The target is a DUF7673 domain-containing protein from Escherichia, or possibly one domain of it: MEELGVLHPIGLLTLAKEDNSQQKLRVTPEEYGAAVNTLAKIALTETSGGRAAAQVLLSAWNGYVWQLDIPDLCYLDYGLLEQALIVIRGRVMLMKEPQEVIPEGNAVMKRIAVQWRHLNVERRGEKLDD

The starting design is a 76-residue minibinder: SLGLSQEEIREIAKATIRAALERARAAGMNADDGFDLLLELQLDLEDYFGQDEPYTFNSEEHDDFLAIYNEVFAGQ

The two are predicted to dock like this:
């Protein structure tokens, strides 16, 4: 009926705002995969930036057992930070886990998890209290 | 320290991980749970070998352990 074809002026503004937000958040599968690959290379280094990149990928992979300490993103230079933000947007907007968007993704994520196993949530707070 | 060389530690760790994963697979553990077990085994072994001084497996040992995991849970 006509109620399906009629939009209130406020409804049109809401739709326009949502469309603009989707454009700002848009990530192609190619962009997402490239960002995942870039972060994975860094995650396999023994550096503070590698630790941050690993947290982005591992939390995107399985947020139940891996977490991202947002302040650790301060260890990434601006180019790597841009890639981290692309991974976050890609995970949310495309609803795909990182291993789904790169070659050998399961193997890559497992290798990162093995290297950064101490970041598992069961072990993060495992410090001896005196 | 236990007085073991890094190569001795590597071989003991590989044998321990293989035996534990093979028993878990035989008991019906799936590949996903097997991977979680691999992570815990590495942490437990690092605690064992690091009683006096911190011990952390290197990249070659990480690759070895992952290869063992993939062999034990082949076909998953």
């Amino acid at each position: 009926m006509e109620e399906l074809g009629v939009l209130h002026p406020i409804g049109l503004l809401t739709l326009a705002k949502e469309d603009n937000s989707q454009q700002k958040l848009r990530v192609t599968p190619e962009e997402y995969g490239a960002a995942v690959n870039t972060l994975a290379k860094i995650a396999l280094t023994e550096t503070s930036g590698g630790r941050a990149a690993a947290q982005v990928l591992l939390s995107a992979w399985n947020g139940y057992v891996w977490q991202l300490d947002i302040p650790d993103l301060c260890y990434l230079d601006y180019g790597l930070l841009e890639q981290a933000l692309i991974v976050i947007r890609g995970r949310v907007m495309l609803m795909k886990e990182p291993q789904e968007v790169i070659p050998e993704g399961n193997a890559v994520m497992k290798r990162i998890a093995v290297q950064w196993r101490h970041l598992n949530v069961e072990r993060r707070g495992e410090k001896l209290d005196d | 320290s236990l007085g073991l060389s890094q190569e001795e530690i590597r071989e003991i760790a590989k044998a321990t991980i293989r035996a534990a994963l093979e028993r878990a697979r035989a008991a019906g553990m799936n590949a996903d749970d097997g991977f979680d077990l691999l992570l815990e085994l590495q942490l437990d072994l690092e605690d064992y070998f690091g009683q006096d001084e911190p011990y952390t497996f290197n990249s070659e040992e990480h690759d070895d352990f992952l290869a063992i995991y993939n062999e034990v849970f082949a076909g998953q």

The site centers on a helical stretch of the target bearing Lys110, Arg111, Ala113, Val114, Gln115, Arg117 and His118. Around it lie Leu44 and Trp61, also in helices, and the loop residues Glu46, Trp66 and Arg123. Nothing here is measured: the structures are computed, and each mutation's effect is inferred from a prediction of the complex.

We begin with Ser59Lys, in the binder's third helix. The starting design has no reliable placement on the target, so Ser59 has no known partner. All told, the variant is predicted to bind more weakly. It finds no clear placement either, leaving no contacts to explain the drop.

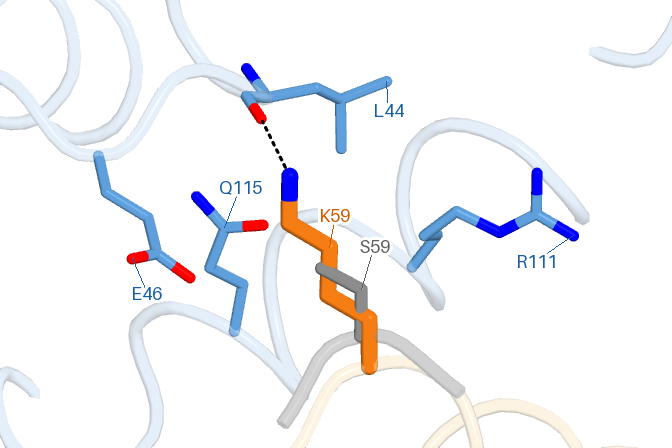
Ser59Lys near the target's Leu44, Glu46, Arg111 and Gln115, with the old side chain gray, the new one orange and target residues blue. Dashes in these pictures mark polar contacts in a single prediction; some don't hold up in repeat predictions, and the text doesn't count them.

The next step pairs Glu40Met in the second helix with Leu66Phe in the third, again at positions with no assignable contacts. Against the target, this form is expected to perform worse than the starting design. Both mutations add hydrophobic surface, but the binder still doesn't settle, and the start is kept.

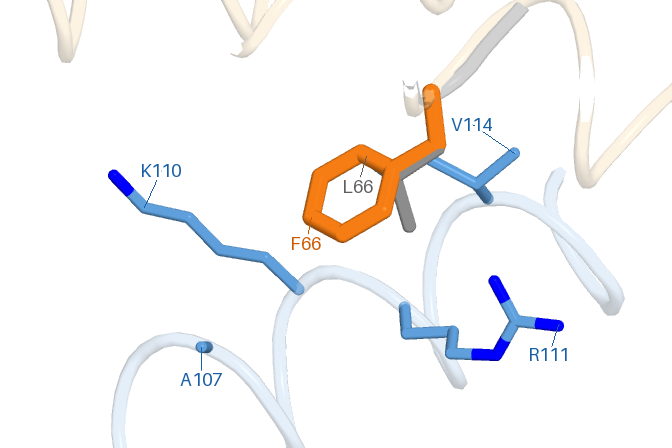
Leu66Phe, with the old binder laid onto the new pose, beside the target's Ala107, Lys110, Arg111 and Val114.

Phe35Tyr and Glu46Arg both fall in the second helix, where neither original residue has a defined partner. At a glance, the pair seems to hurt predicted binding. The placement remains uncertain, so there is no structural explanation to offer.

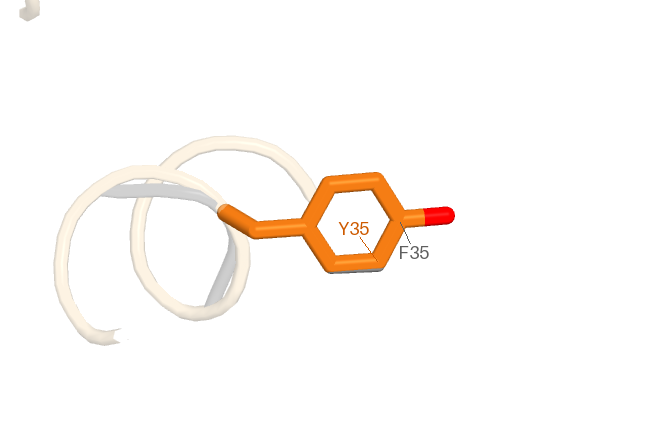
Phe35Tyr, with the old binder laid onto the new pose and no target residue near enough to draw.

His62Gln and Asn70Asp change two residues of the third helix, likewise without known contacts. Set against the starting design, the variant's predicted binding is superior, and it becomes the best design so far. There is now a credible complex, in which Gln62 hydrogen-bonds to the target's Arg111 and lies against both Arg111 and Val114. Asp70 makes no lasting contact. The glutamine is the more obvious explanation, but the added negative charge could also suit this basic site, and the two aren't tested separately.

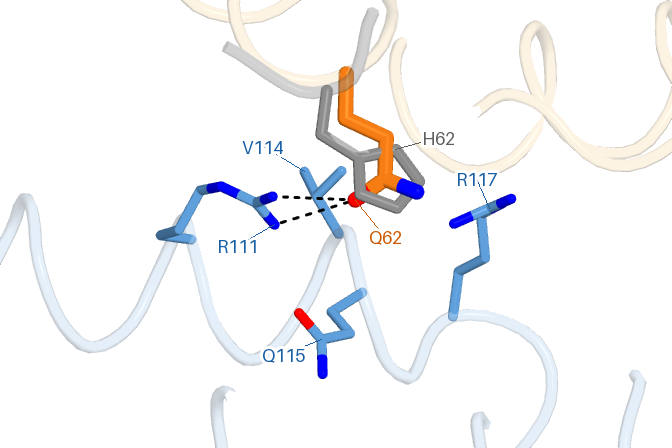
His62Gln among the target's Arg111, Val114, Gln115 and Arg117.

On this background comes Phe35Tyr alone. The binder's Phe35 rests on the target's Lys110, Ala113 and Val114. The variant probably binds much less strongly, going by the prediction, and loses its defined placement. Only a hydroxyl has been added, which suggests a snug, nonpolar spot with no room or partner for it.

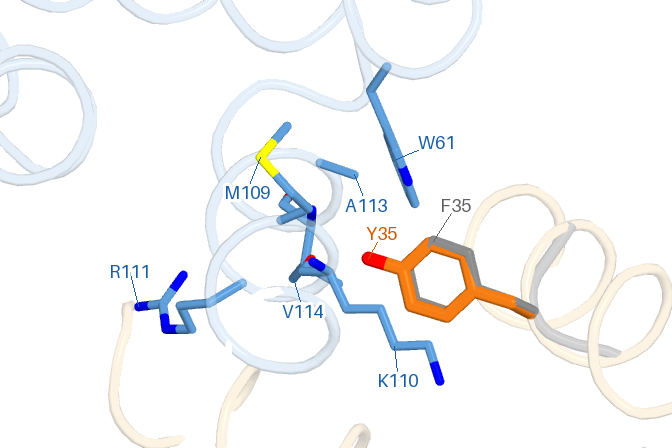
Phe35Tyr, laid onto the earlier design's pose, with the target's Trp61, Met109, Lys110, Arg111, Ala113 and Val114.

Glu46Lys and Asp63Glu alter two of the binder's salt bridges, from Glu46 to the target's Arg117 and from Asp63 to its Arg111. The modeling suggests that the pair greatly loosens binding, and no dependable complex remains. A lysine facing an arginine is the natural suspect, though the extra methylene at position 63 may also misplace that carboxylate.

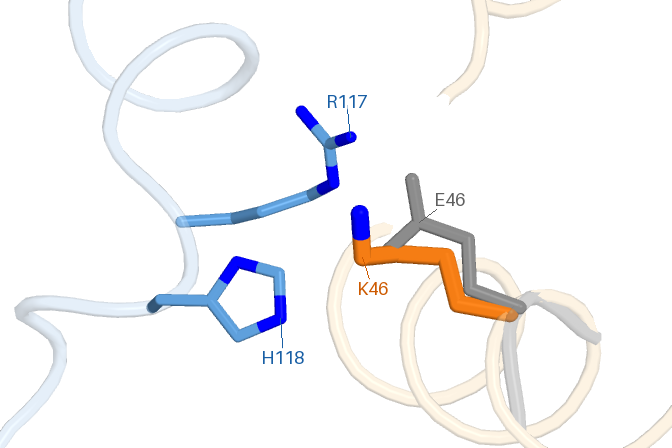
Glu46Lys, laid onto the earlier design's pose, by the target's Arg117 and His118.

Leu66Ala shortens a third-helix side chain that sits against the target's Lys110, Arg111 and Val114. All told, the variant is predicted to bind far more weakly, and it no longer docks convincingly. Lysine and arginine have long hydrocarbon stems, which together with the valine offer a greasy surface. Alanine is presumably too small to cover it.

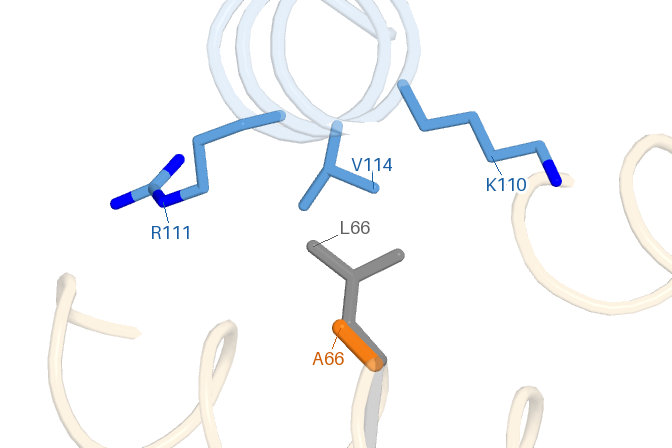
Leu66Ala, laid onto the earlier design's pose, facing the target's Lys110, Arg111 and Val114.

Ser59Lys now returns, in a binder whose Ser59 just grazes the target's Arg111. This form is predicted to perform better than the best design so far, and takes its place. Lys59 also only brushes Arg111, so the contacts don't explain the gain. The same mutation set the starting design back, a reminder that a result in an unsettled binder need not hold in a docked one.

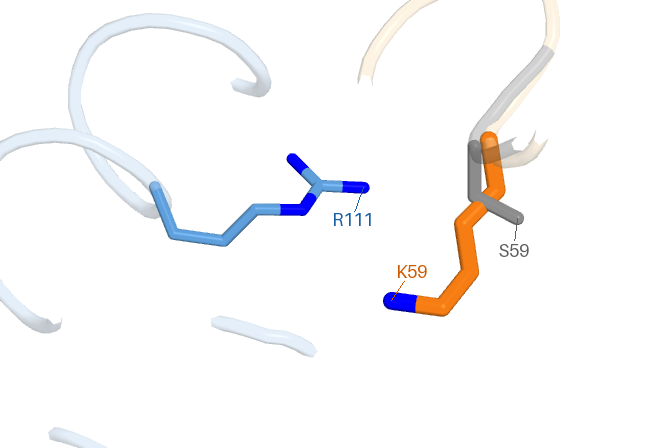
Ser59Lys next to the target's Arg111.

Leu39Lys and Glu40Leu are neighbors in the second helix. Leu39 nestles against the target's Trp66 and Val114, while Glu40 only skims its Arg123. A quick look says the pair badly hurts predicted binding, and the model can no longer place the binder with assurance. Putting a charge into a hydrophobic contact is the likelier cause, although an acid near Arg123 is lost too.

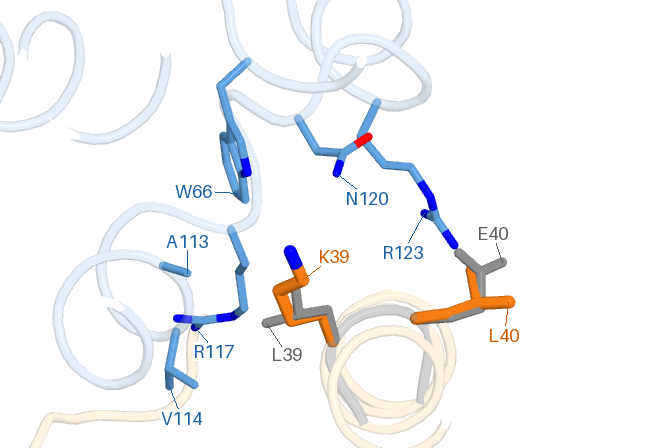
Leu39Lys and Glu40Leu, laid onto the earlier design's pose, with the target's Trp66, Ala113, Val114, Arg117, Asn120 and Arg123.

Leu38Ile and Glu46Asp are both conservative. The binder's Leu38 lightly touches the target's Val114, and its Glu46 pairs with Arg117. Set against the best design so far, the variant is computed to be the inferior binder. Asp46 keeps the salt bridge and hydrogen-bonds to the target's His118, but Ile38 makes no consistent contact, and the binder's Leu39 comes off Trp66. That lost packing may outweigh the hydrogen bond, whichever mutation causes it.

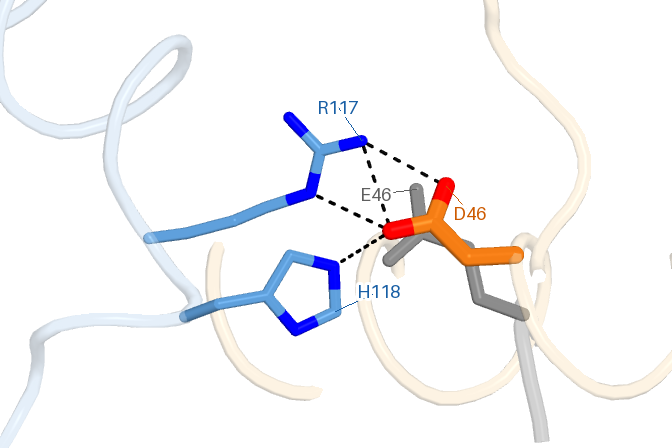
Glu46Asp with the target's Arg117 and His118.

The next step combines Lys59Pro with Tyr69Glu in the third helix. Lys59 is in glancing contact with the target's Arg111, and Tyr69 lies against its Lys110. By the prediction, the variant probably binds much less strongly. It stays docked, with Pro59 just reaching the target's Glu46 and Arg111, and Glu69 forming a salt bridge to Lys110. The ion pair may be a poor substitute for an aromatic ring on the lysine's stem, or the proline may disturb the helix.

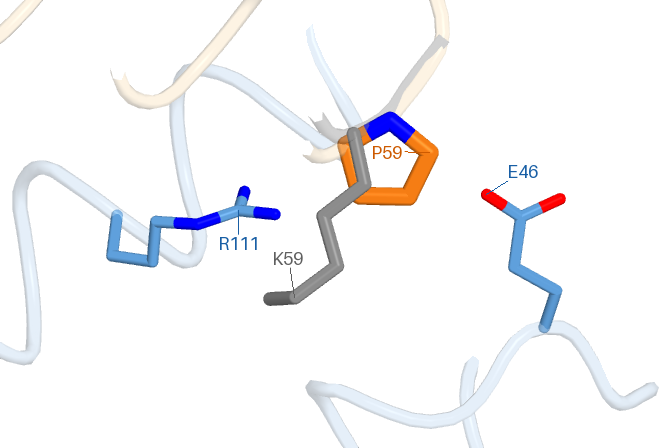
Lys59Pro near the target's Glu46 and Arg111.

Gln62Asp and Tyr69Asp replace the glutamine that meets the target's Arg111 and Val114 and the tyrosine that covers its Lys110. The modeling suggests a large loosening of binding, with no trustworthy placement left. Aspartate has a suitable charge for this surface, but it is short and probably cannot reproduce either residue's packing.

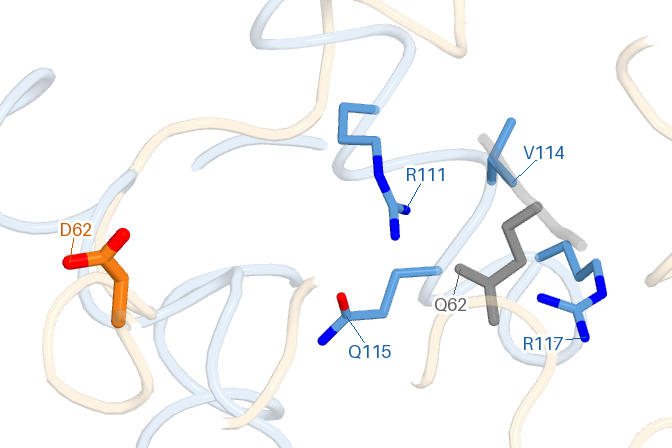
Gln62Asp, laid onto the earlier design's pose, with the target's Arg111, Val114, Gln115 and Arg117.

Leu66Gln changes the leucine that, in the best design so far, leans on the target's Arg111 and Val114. All told, the variant is expected to bind far more weakly, and its position becomes uncertain. Glutamine is roughly leucine's size, so taken with the alanine result, this suggests that the position needs hydrophobicity as well as bulk.

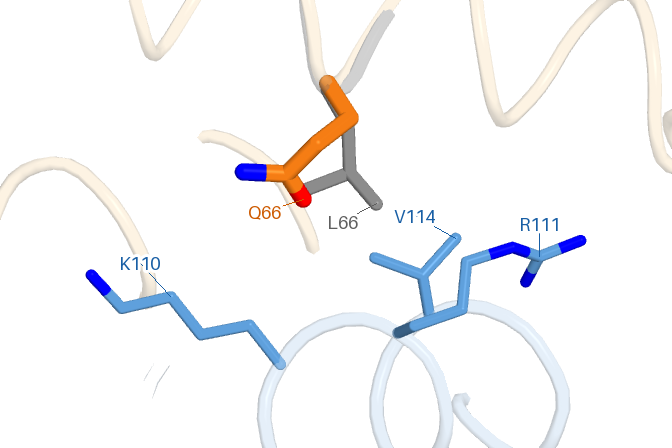
Leu66Gln, laid onto the earlier design's pose, beside the target's Lys110, Arg111 and Val114.

Asp44Lys is tried together with Leu66Ala. The binder's Asp44, in the second helix, forms a salt bridge with the target's Arg123, and Leu66 contacts Arg111 and Val114. This form is predicted to perform far worse than the best design so far, and has no settled placement. Leu66Ala did as much by itself earlier, so we learn little about the charge reversal.

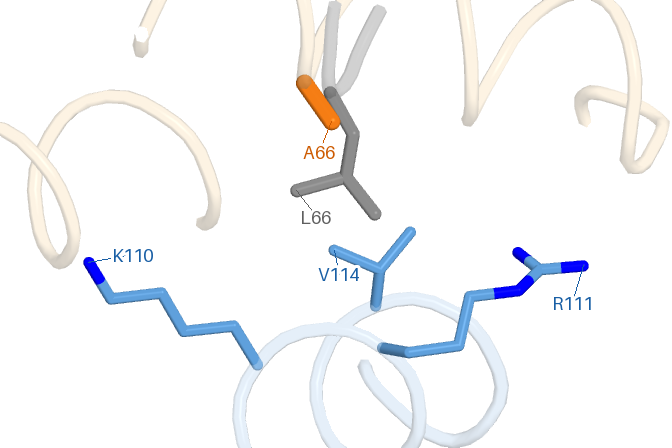
Leu66Ala with the target's Lys110, Arg111 and Val114.

Phe35Met and Asp63Glu change the ring that sits on the target's Lys110, Ala113 and Val114 and the acid that pairs with its Arg111. On a quick reading, they seem to hurt predicted binding severely, and the docking is again unreliable. Flexible methionine may fill the ring's space poorly. However, Asp63Glu has now appeared in two large losses and never alone, so it could equally be responsible.

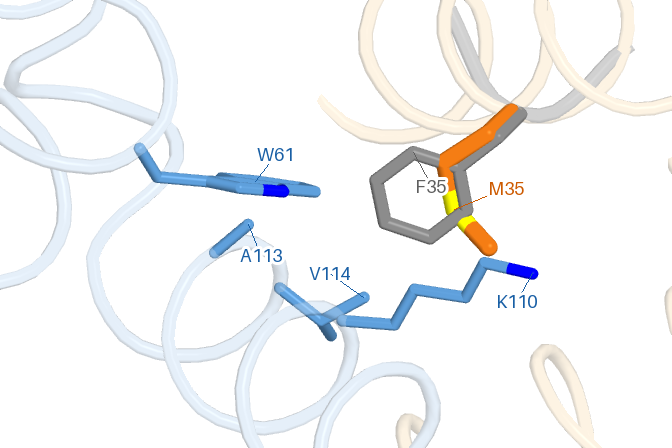
Phe35Met, laid onto the earlier design's pose, among the target's Trp61, Lys110, Ala113 and Val114.

Leu39Arg is a single mutation of the leucine lying against the target's Trp66 and Val114. Set against the best design so far, its predicted binding is far inferior, with no convincing complex. As with lysine here, the likely trouble is a positive charge pushed into a nonpolar contact close to the target's Arg117.

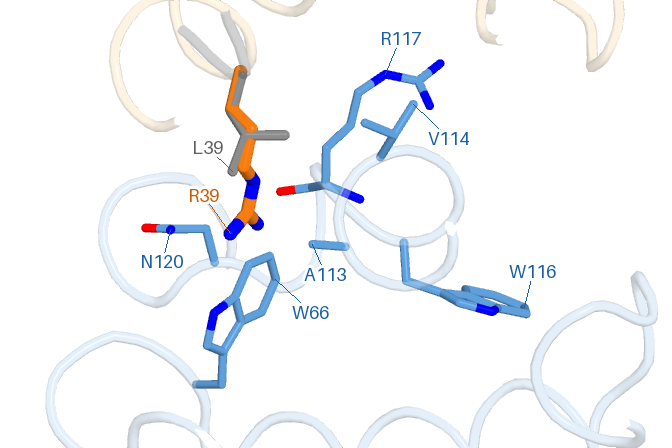
Leu39Arg, laid onto the earlier design's pose, with the target's Trp66, Ala113, Val114, Trp116, Arg117 and Asn120.

Leu39Met changes that same leucine, this time alongside Lys59Arg, which replaces the lysine grazing the target's Arg111. The variant probably binds less strongly, according to the model, though it stays docked. Met39 keeps Trp66 and exchanges Val114 for Ala113. Arg59 hydrogen-bonds to the target's Gln115 and Leu44 backbone, but also presses against Arg111, bringing like charges together. Either that repulsion or the shifted packing could cancel the benefit of the hydrogen bonds.

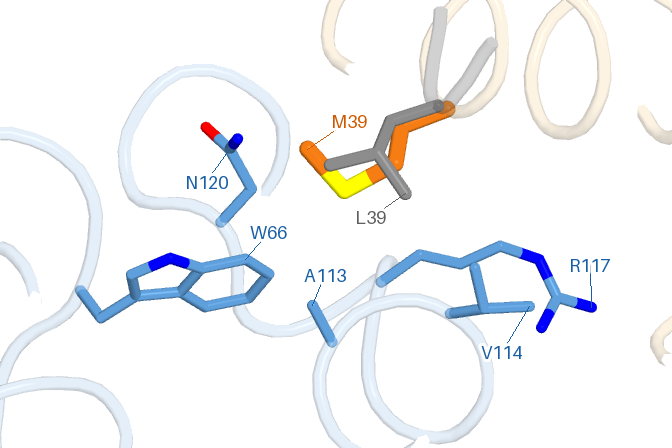
Leu39Met by the target's Trp66, Ala113, Val114, Arg117 and Asn120.

Ala31Ser and Gln42Met are both in the second helix. Ala31 has no regular contact with the target, while Gln42 lies along its Arg117. The modeled complex suggests that the pair tightens binding greatly, making this the best design so far. Ser31 still has no steady partner, whereas Met42 covers both Val114 and Arg117. A nonpolar side chain spanning the valine and the arginine's stem plausibly explains the gain, though the serine may contribute indirectly. The gain comes despite the binder's Asp44 losing its salt bridge to Arg123.

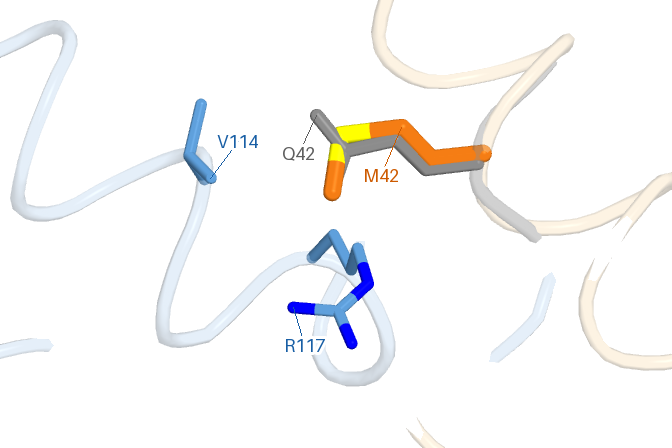
Gln42Met against the target's Val114 and Arg117.

Met42Gln and Gln62Glu then change the methionine on the target's Val114 and Arg117 and the glutamine that hydrogen-bonds to Arg111 and touches Val114. All told, the variant is predicted to bind more weakly, so neither is kept. Glu62 stays on Val114 and forms salt bridges with Arg111 and Arg117, and the binder's Asp44 regains Arg123, but Gln42 reaches only Arg117. The ion pairs apparently don't repay the lost packing, although the two mutations can't be separated.

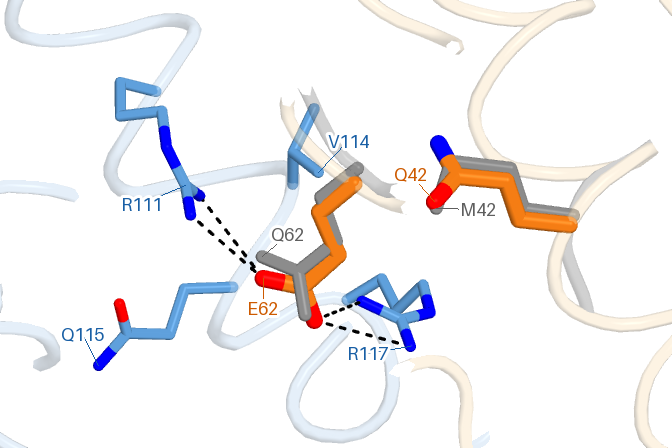
Gln62Glu and Met42Gln with the target's Arg111, Val114, Gln115 and Arg117.

The best design overall carries Ala31Ser, Gln42Met, Ser59Lys, His62Gln and Asn70Asp. It has a confidently modeled interface and is predicted to bind far better than the start: SLGLSQEEIREIAKATIRAALERARAAGMNSDDGFDLLLELMLDLEDYFGQDEPYTFNKEEQDDFLAIYDEVFAGQ

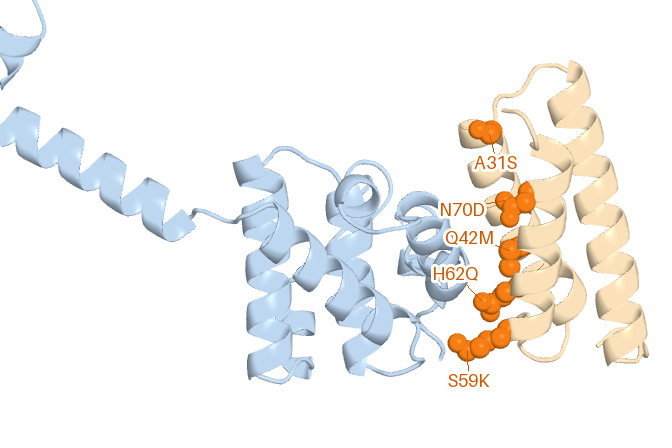
The whole final complex, with the target pale blue, the binder pale orange and the side chains that differ from the start as orange spheres.

What the predictions favor against this target is a hydrophobic core around its Val114, supplied by the binder's second and third helices. Phe35 meets the target's Trp61, Lys110, Ala113 and Val114, Leu39 its Trp66, Ala113 and Val114, and Leu66 its Arg111 and Val114. These three have the firmest support, since single mutations at each bring large predicted losses. Met42 extends the core onto Arg117, Tyr69 covers Lys110, and Leu43, never varied, lies against Arg117, His118 and Arg123.

Around that core, the models favor acids facing the target's arginines: the binder's Glu46 to Arg117, with a hydrogen bond to His118, Asp47 to Arg123, and Asp63 to Arg111. Neutral Gln62 both hydrogen-bonds to Arg111 and packs against Val114. In the final model, Lys59 reaches the target's Leu44 backbone, Glu46 and Gln115.

The predictions argue against a hydroxyl on the ring at binder position 35, a positive charge at 39, and a small or polar residue at 66. More tentatively, since the evidence comes from paired mutations, they discourage reversing the charge at 46, lengthening the acid at 63, or trading packing at 42, 62 and 69 for salt bridges. The site is basic, but the favored design treats its lysine and arginines as surfaces to pack against as well as charges to pair with.